User: The target is YceD, a large ribosomal RNA subunit accumulation protein from Betaproteobacteria: MKNNYNLQNFDLYRFIAKKERICDKISVFKFNRLSDFKISDGDSLFYDVSISEVLGHHFLNLELNIDLRLLCCRCLEDVELKLKTSNRYELVQAASKSEKHVIDDIKIEIVDNFDLLSFIEDEILLELPTSPKHAFECN
The starting design is a 63-residue minibinder: MREERRLELILPKLRLFAYLMRRYQEYVREGRRGYARYIFRRIEEKFPRSIVEKYIIYIKLNN

Structure prediction before any mutation:
Amino acid sequence: MKNNYNLQNFDLYRFIAKKERICDKISVFKFNRLSDFKISDGDSLFYDVSISEVLGHHFLNLELNIDLRLLCCRCLEDVELKLKTSNRYELVQAASKSEKHVIDDIKIEIVDNFDLLSFIEDEILLELPTSPKHAFECN
Amino acid sequence: MREERRLELILPKLRLFAYLMRRYQEYVREGRRGYARYIFRRIEEKFPRSIVEKYIIYIKLNN
Repeated sequence: MKNNYNLQNFDLYRFIAKKERICDKISVFKFNRLSDFKISDGDSLFYDVSISEVLGHHFLNLELNIDLRLLCCRCLEDVELKLKTSNRYELVQAASKSEKHVIDDIKIEIVDNFDLLSFIEDEILLELPTSPKHAFECN
Repeated sequence: MREERRLELILPKLRLFAYLMRRYQEYVREGRRGYARYIFRRIEEKFPRSIVEKYIIYIKLNN
């Protein structure tokens, strides 16, 4: 939309310096690896990525919202799932010695060519249920 | 549910595990230590400990 960022070659230095926020929808079809889990092509992902600062540390905030159709592990019919995540990642200099007792557990090295698209896919894959089930008893 | 059909449910889990472990290895090779540690912890939380341990041995053998 109004952003000048390439999600597959994302300049984190620029993003931090401008304290920007971008959000948009992505067709799940653009995520080649998600197709291996029988996710419908019609599903879309909403992302919202921004920068925040806490006590002199910079963080990447990533909110993901995705509607999926997976196979139910009980009846093998489609299950519609709505996944919503909110994660925060500390941004650190590459090759720097980071302290082990930092405020958060998650660190991303700052680079000018970050593959944010693949990163988003990884986070989605980490959130997929391993045993999708309907909320009702199916047979 | 018959146990033979459990393979249809298990294979997607194994495929997911394999993809995430490959991503972990790619992050390690790229020098992205922070995220590599994070994704590995998430994998350990998501999958049975026995499969993770066997895969780690496999990685070391294939160096």
Where does it sit?

Expert: Its first two helices lie against a target helix bearing D122, E123, L125, L126 and E127, and the loop beyond it with T130. Helix 1 also reaches target R33, F37 and L76, while helix 2 meets the target strand from K107 to E109. All structures and binding outcomes here come from modeled complexes, not from measurements.

User: Taking that design as the baseline, what do L9M and L20F do in helix 1?

Expert: Binder L9 rests on target C73 and L76, and binder L20 on target L125 and L126. The pair is predicted to weaken binding greatly, leaving no reliable placement for the binder. Phenylalanine may crowd the target leucines, but either substitution could be responsible.

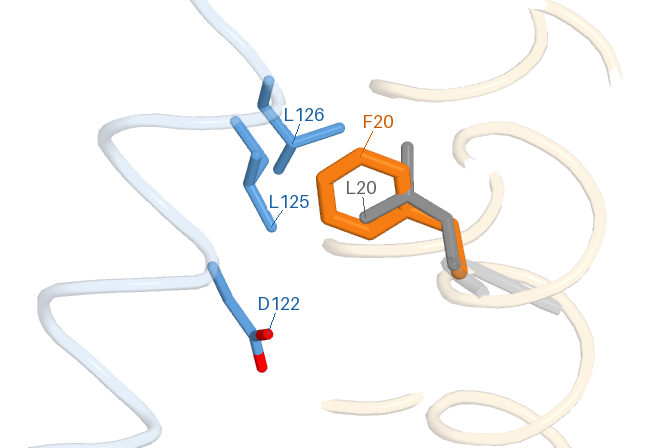
L20F beside target D122, L125 and L126, with the old side chain gray, the new one orange and target residues blue. Dashes in these pictures mark polar contacts in a single prediction; only those that persist from model to model count as bonds in the text.

User: What about Y27R, further along helix 1?

Expert: The tyrosine hydrogen-bonds to target D122. This variant is expected to be a weaker binder. Arginine forms a salt bridge with D122 and contacts appear elsewhere, so the contacts do not explain the loss.

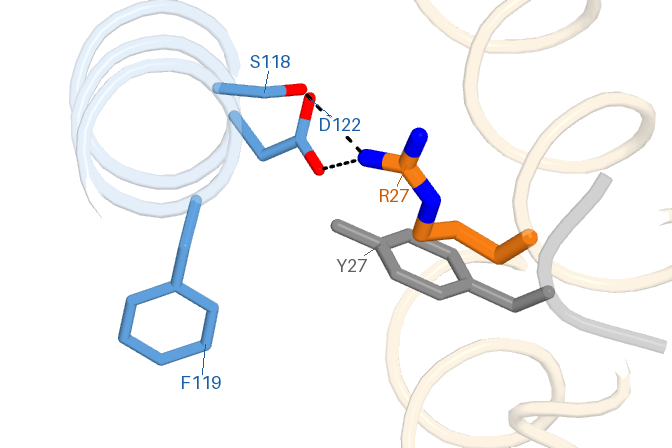
Y27R with target S118, F119 and D122.

User: And G34N, near the start of helix 2?

Expert: The glycine's backbone hydrogen-bonds to target E109. The substitution is predicted to stabilize the complex and joins the baseline. Asparagine keeps that bond, adds its own to E109 and leans on target K107, while binder R32 and Y35 gain contact with the same strand. A short polar side chain probably secures this edge.

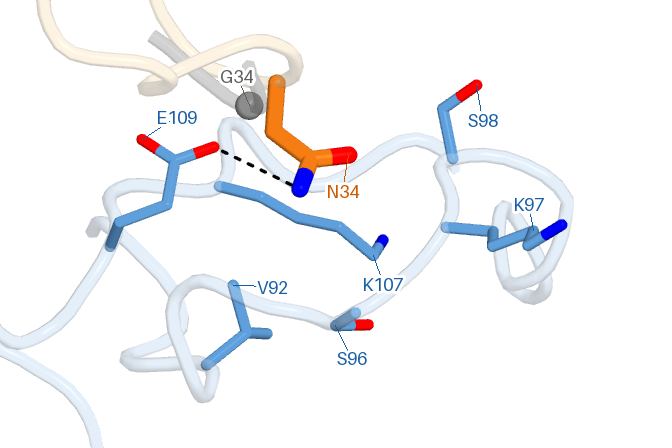
G34N with nearby target residues, including K107 and E109.

User: How do K46Q and F47L fare, where helix 2 ends in a loop?

Expert: Binder K46 hydrogen-bonds to the backbone of target L126 and L128, and both K46 and F47 touch target T130. Together the substitutions are computed to be highly unfavorable, and the modeled arrangement becomes uncertain. Lysine's charge probably suits the carbonyls at the end of the target helix, though losing the aromatic ring could also explain this.

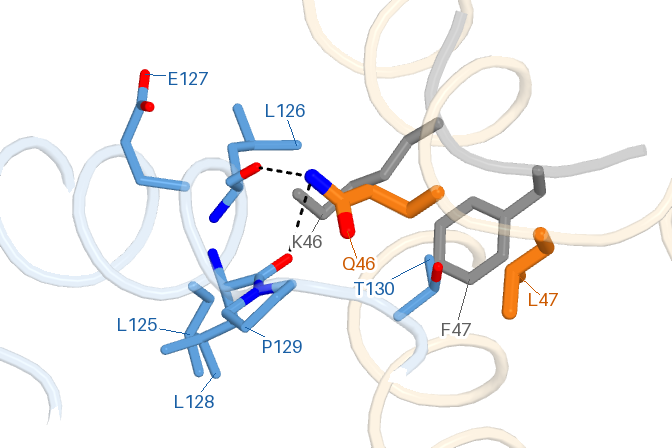
K46Q and F47L beside target L125 through T130.

User: Suppose L9T is combined with R42Y in helix 2.

Expert: Binder L9 touches target C73 and L76. Binder R42 lies on target L126, hydrogen-bonds to its backbone and forms a salt bridge with target E127. The combination is predicted to destabilize the complex severely, with no dependable pose. Tyrosine cannot supply that charge pairing, a plausible cause that is not separated from L9T.

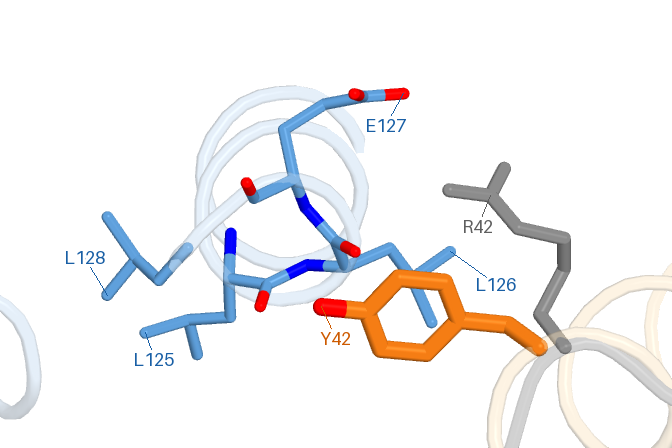
R42Y with target L125 through L128, the variant superimposed on the baseline's pose.

User: What happens with K13H in helix 1 and Y38F in helix 2?

Expert: Binder K13 touches target T130 and hydrogen-bonds to S131, while binder Y38 rests on target I106. The pair is predicted to weaken binding. Histidine bonds to the T130 backbone instead of S131, and phenylalanine stays on I106. The lost lysine charge or tyrosine hydroxyl might account for it.

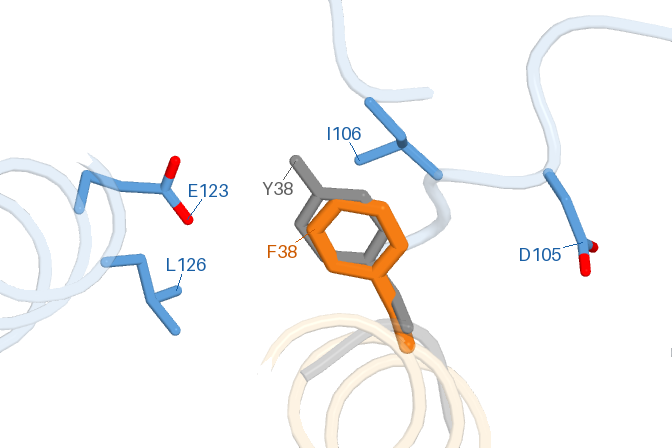
Y38F with target D105, I106, E123 and L126.

User: Next is R32D, in the loop before helix 2, with R37F in that helix.

Expert: Binder R32 lies against target V111 and F114 and forms a salt bridge with E109, whereas binder R37 only grazes target S98. A much weaker binder is expected. Aspartate merely brushes target K97, phenylalanine meets target I103, and binder R33 and N34 lose their hydrogen bonds to E109. Repulsion between aspartate and E109 may loosen this edge, although R37F could contribute.

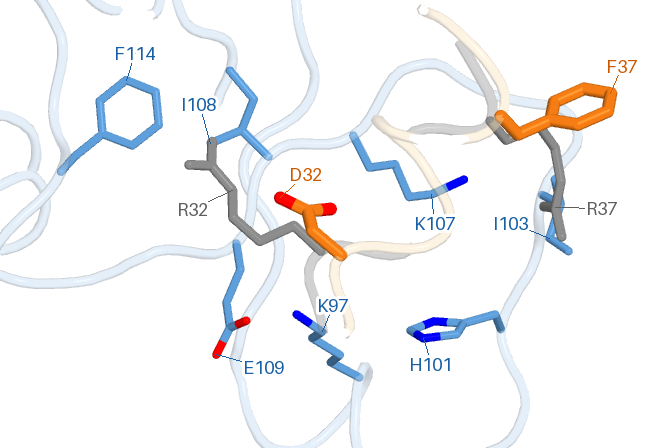
R32D and R37F with nearby target residues, including K97, I103, E109 and F114.

User: What does L9E do alone?

Expert: The leucine sits on target C73 and L76. Predicted binding is essentially unchanged, and the baseline stays. Glutamate keeps the C73 contact, while both it and binder R5 lose touch with L76. This tolerance hints that L20F and R42Y drove the earlier losses, though methionine and threonine need not behave like glutamate.

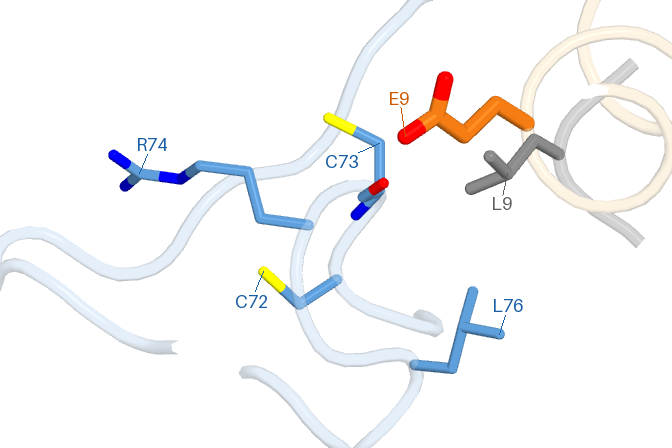
L9E with target C72, C73, R74 and L76.

User: And F47A alone?

Expert: The ring rests against target T130. Trimming it is computed to be very unfavorable, and the binder no longer settles in a credible position. That modest contact hardly explains so large an effect, so the ring may also support the binder's fold. F47L could therefore have been enough to undermine the earlier pair.

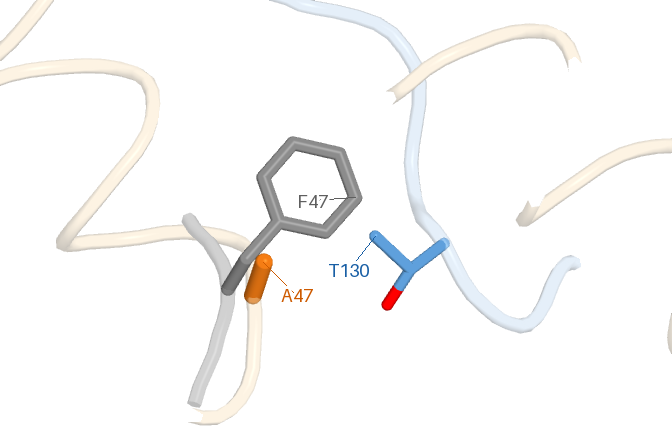
F47A beside target T130.

User: How about Y35R in helix 2?

Expert: The tyrosine shares a backbone hydrogen bond with target K107, touches I108 and F119, and hydrogen-bonds to E123. The substitution is predicted to strengthen binding and is carried forward. Arginine gives up the strand contacts but stays on F119 and forms salt bridges with target D122 and E123. A long, positive side chain seems well matched to this acidic patch.

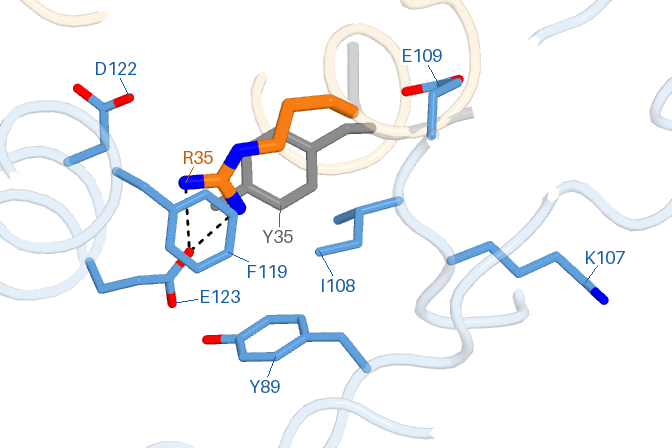
Y35R with nearby target residues, including F119, D122 and E123.

User: What follows from E8L in helix 1 together with N34Q?

Expert: Binder E8 touches target L76, and binder N34 contacts target K107 and hydrogen-bonds to E109. The variant is predicted to destabilize the complex greatly. Leucine still touches L76, but glutamine retains only K107. Binder R33 also loses E109 and R32 loses V111, although R41 gains a salt bridge with target D105. The longer amide may fit the strand poorly, but E8L cannot be excluded.

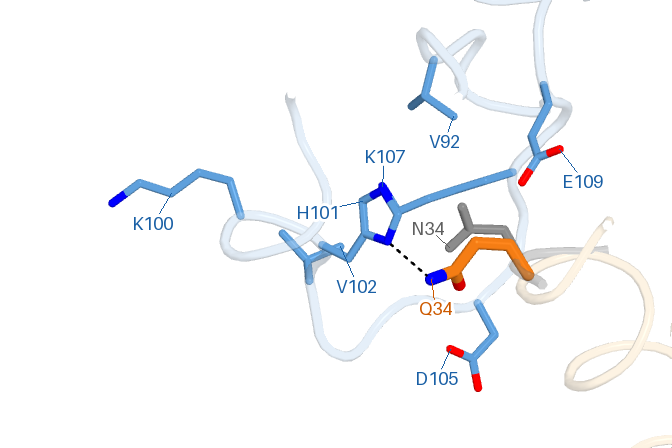
N34Q with nearby target residues, including D105, K107 and E109.

User: What about L9F with L20W?

Expert: These binder leucines touch target C73 and L76, and target L125 and L126, respectively. The variant is expected to be a far weaker binder, with no trustworthy pose. Both aromatic replacements at position 20 accompany large losses, suggesting limited room, but each comes with a substitution at position 9.

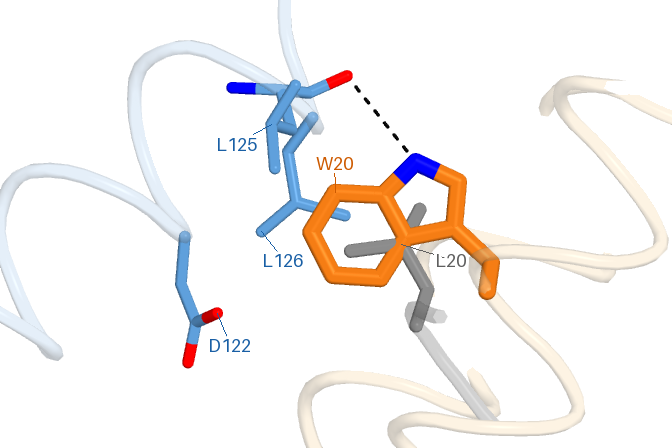
L20W with target D122, L125 and L126.

User: And Y19R in helix 1 with K46Q?

Expert: Binder Y19 lies against target R33, while binder K46 bonds to the backbone of target L126 and L128 and touches T130. This pair is computed to be strongly unfavorable, and its placement is unresolved. Arginine could repel target R33, and glutamine may serve the backbone carbonyls less well than lysine. Neither effect is isolated.

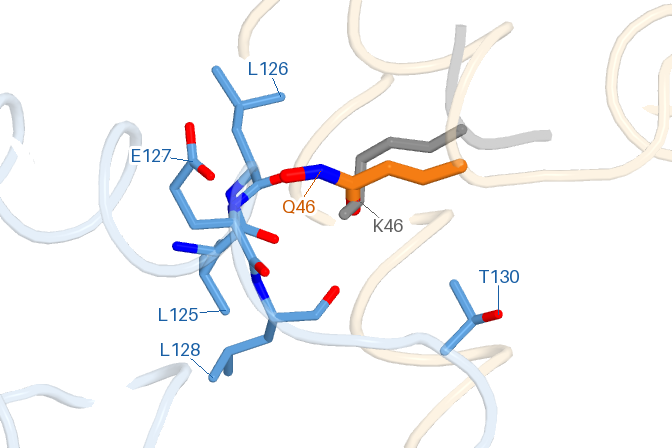
K46Q with target L125 through L128 and T130.

User: What does R23M do in helix 1?

Expert: The arginine lies against target D122 and forms a salt bridge with it. Replacing it is predicted to weaken binding. Methionine touches target D122, L125 and L126, but the binder shifts. Its R35 and Y38 meet target D105, while its residues 32 to 34 lose contacts with target V111, E109 and K107. The salt bridge probably helps hold the binder in register.

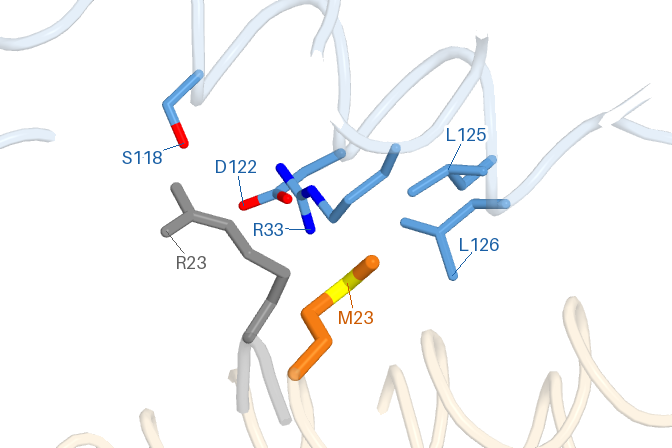
R23M with target R33, S118, D122, L125 and L126.

User: How do P12N and R22E fare, both in helix 1?

Expert: Binder P12 has no consistent target contact, and binder R22 sits near the like-charged target R33. The pair is predicted to stabilize the complex and enters the baseline. Asparagine touches target F37, and glutamate forms a salt bridge with target R33. Binder R2 and R5 also gain contacts with target L76, and R5 pairs with E77. Turning repulsion into attraction and removing a helix-disrupting proline could both help, so neither takes sole credit.

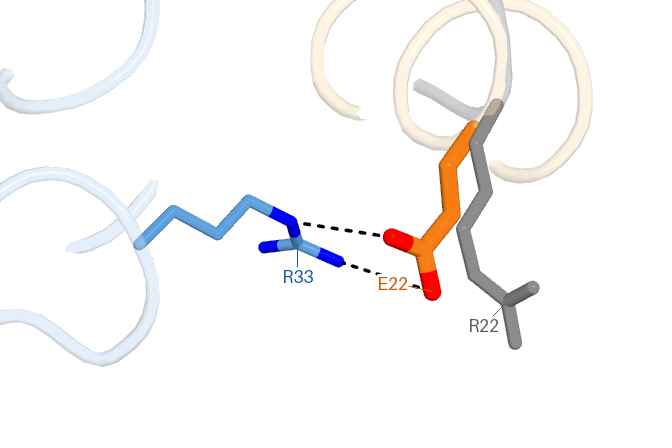
R22E beside target R33.

User: What about R33Y on the binder, at the start of helix 2?

Expert: This arginine hydrogen-bonds to target E109 through its backbone. The substitution is computed to be about neutral and is not kept. Tyrosine makes the same bond, which suggests the side chain matters little.

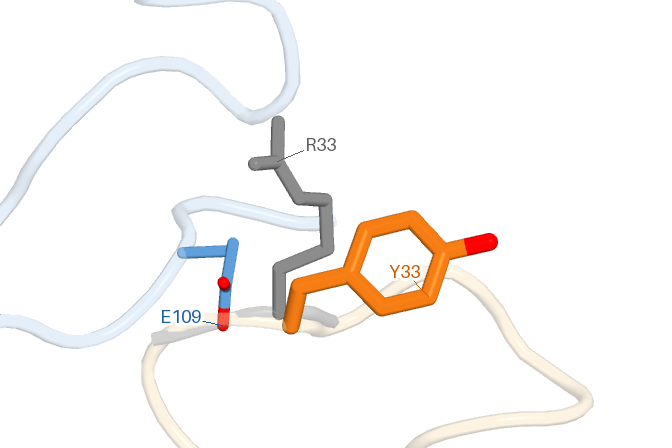
Binder R33Y beside target E109.

User: And K54A in helix 3?

Expert: The lysine makes no lasting contact with the target. Predicted binding stays about level, so the baseline stands. Binder R32 gains a contact with target F114, but the alanine remains away from the interface, which probably explains its small effect.

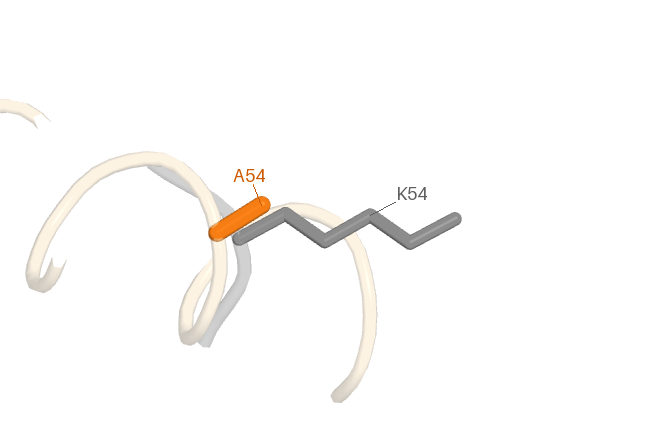
K54A, with no target residue near enough to be shown.

User: Which design is best overall?

Expert: The one carrying P12N, R22E, G34N and Y35R. It has a confidently modeled interface and is expected to be a much stronger binder than the starting design.
Its sequence is: MREERRLELILNKLRLFAYLMERYQEYVREGRRNRARYIFRRIEEKFPRSIVEKYIIYIKLNN

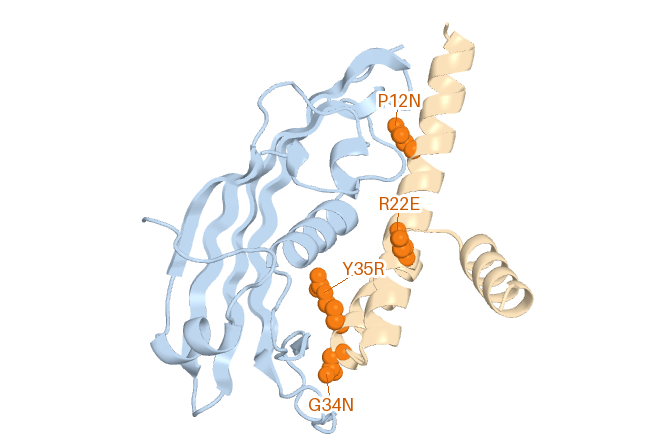
The final complex, with the target pale blue, the binder pale orange and the side chains that differ from the start as orange spheres.

User: So what does this target want from a binder?

Expert: The predictions favor a hydrophobic center bordered by matched charges. Binder L16, L20 and I39 cover target L125 and L126. Beside them, arginines at binder positions 23 and 35 pair with the acidic D122 and E123 patch, though position 27 prefers tyrosine to arginine. The target strand favors asparagine at binder position 34, and the loop at T130 is best met with F47 retained.

Evidence from paired substitutions, which is less certain, supports keeping binder L20, R32, R42 and K46, and having asparagine at position 12 and glutamate at 22, facing target R33. Binder positions 9, 33 and 54 each tolerate the single substitution tried.

The predictions argue against shrinking binder F47 or removing the charge of R23. More tentatively, they disfavor aromatic bulk at position 20, a longer amide at 34, and like charges facing target R33 or E109.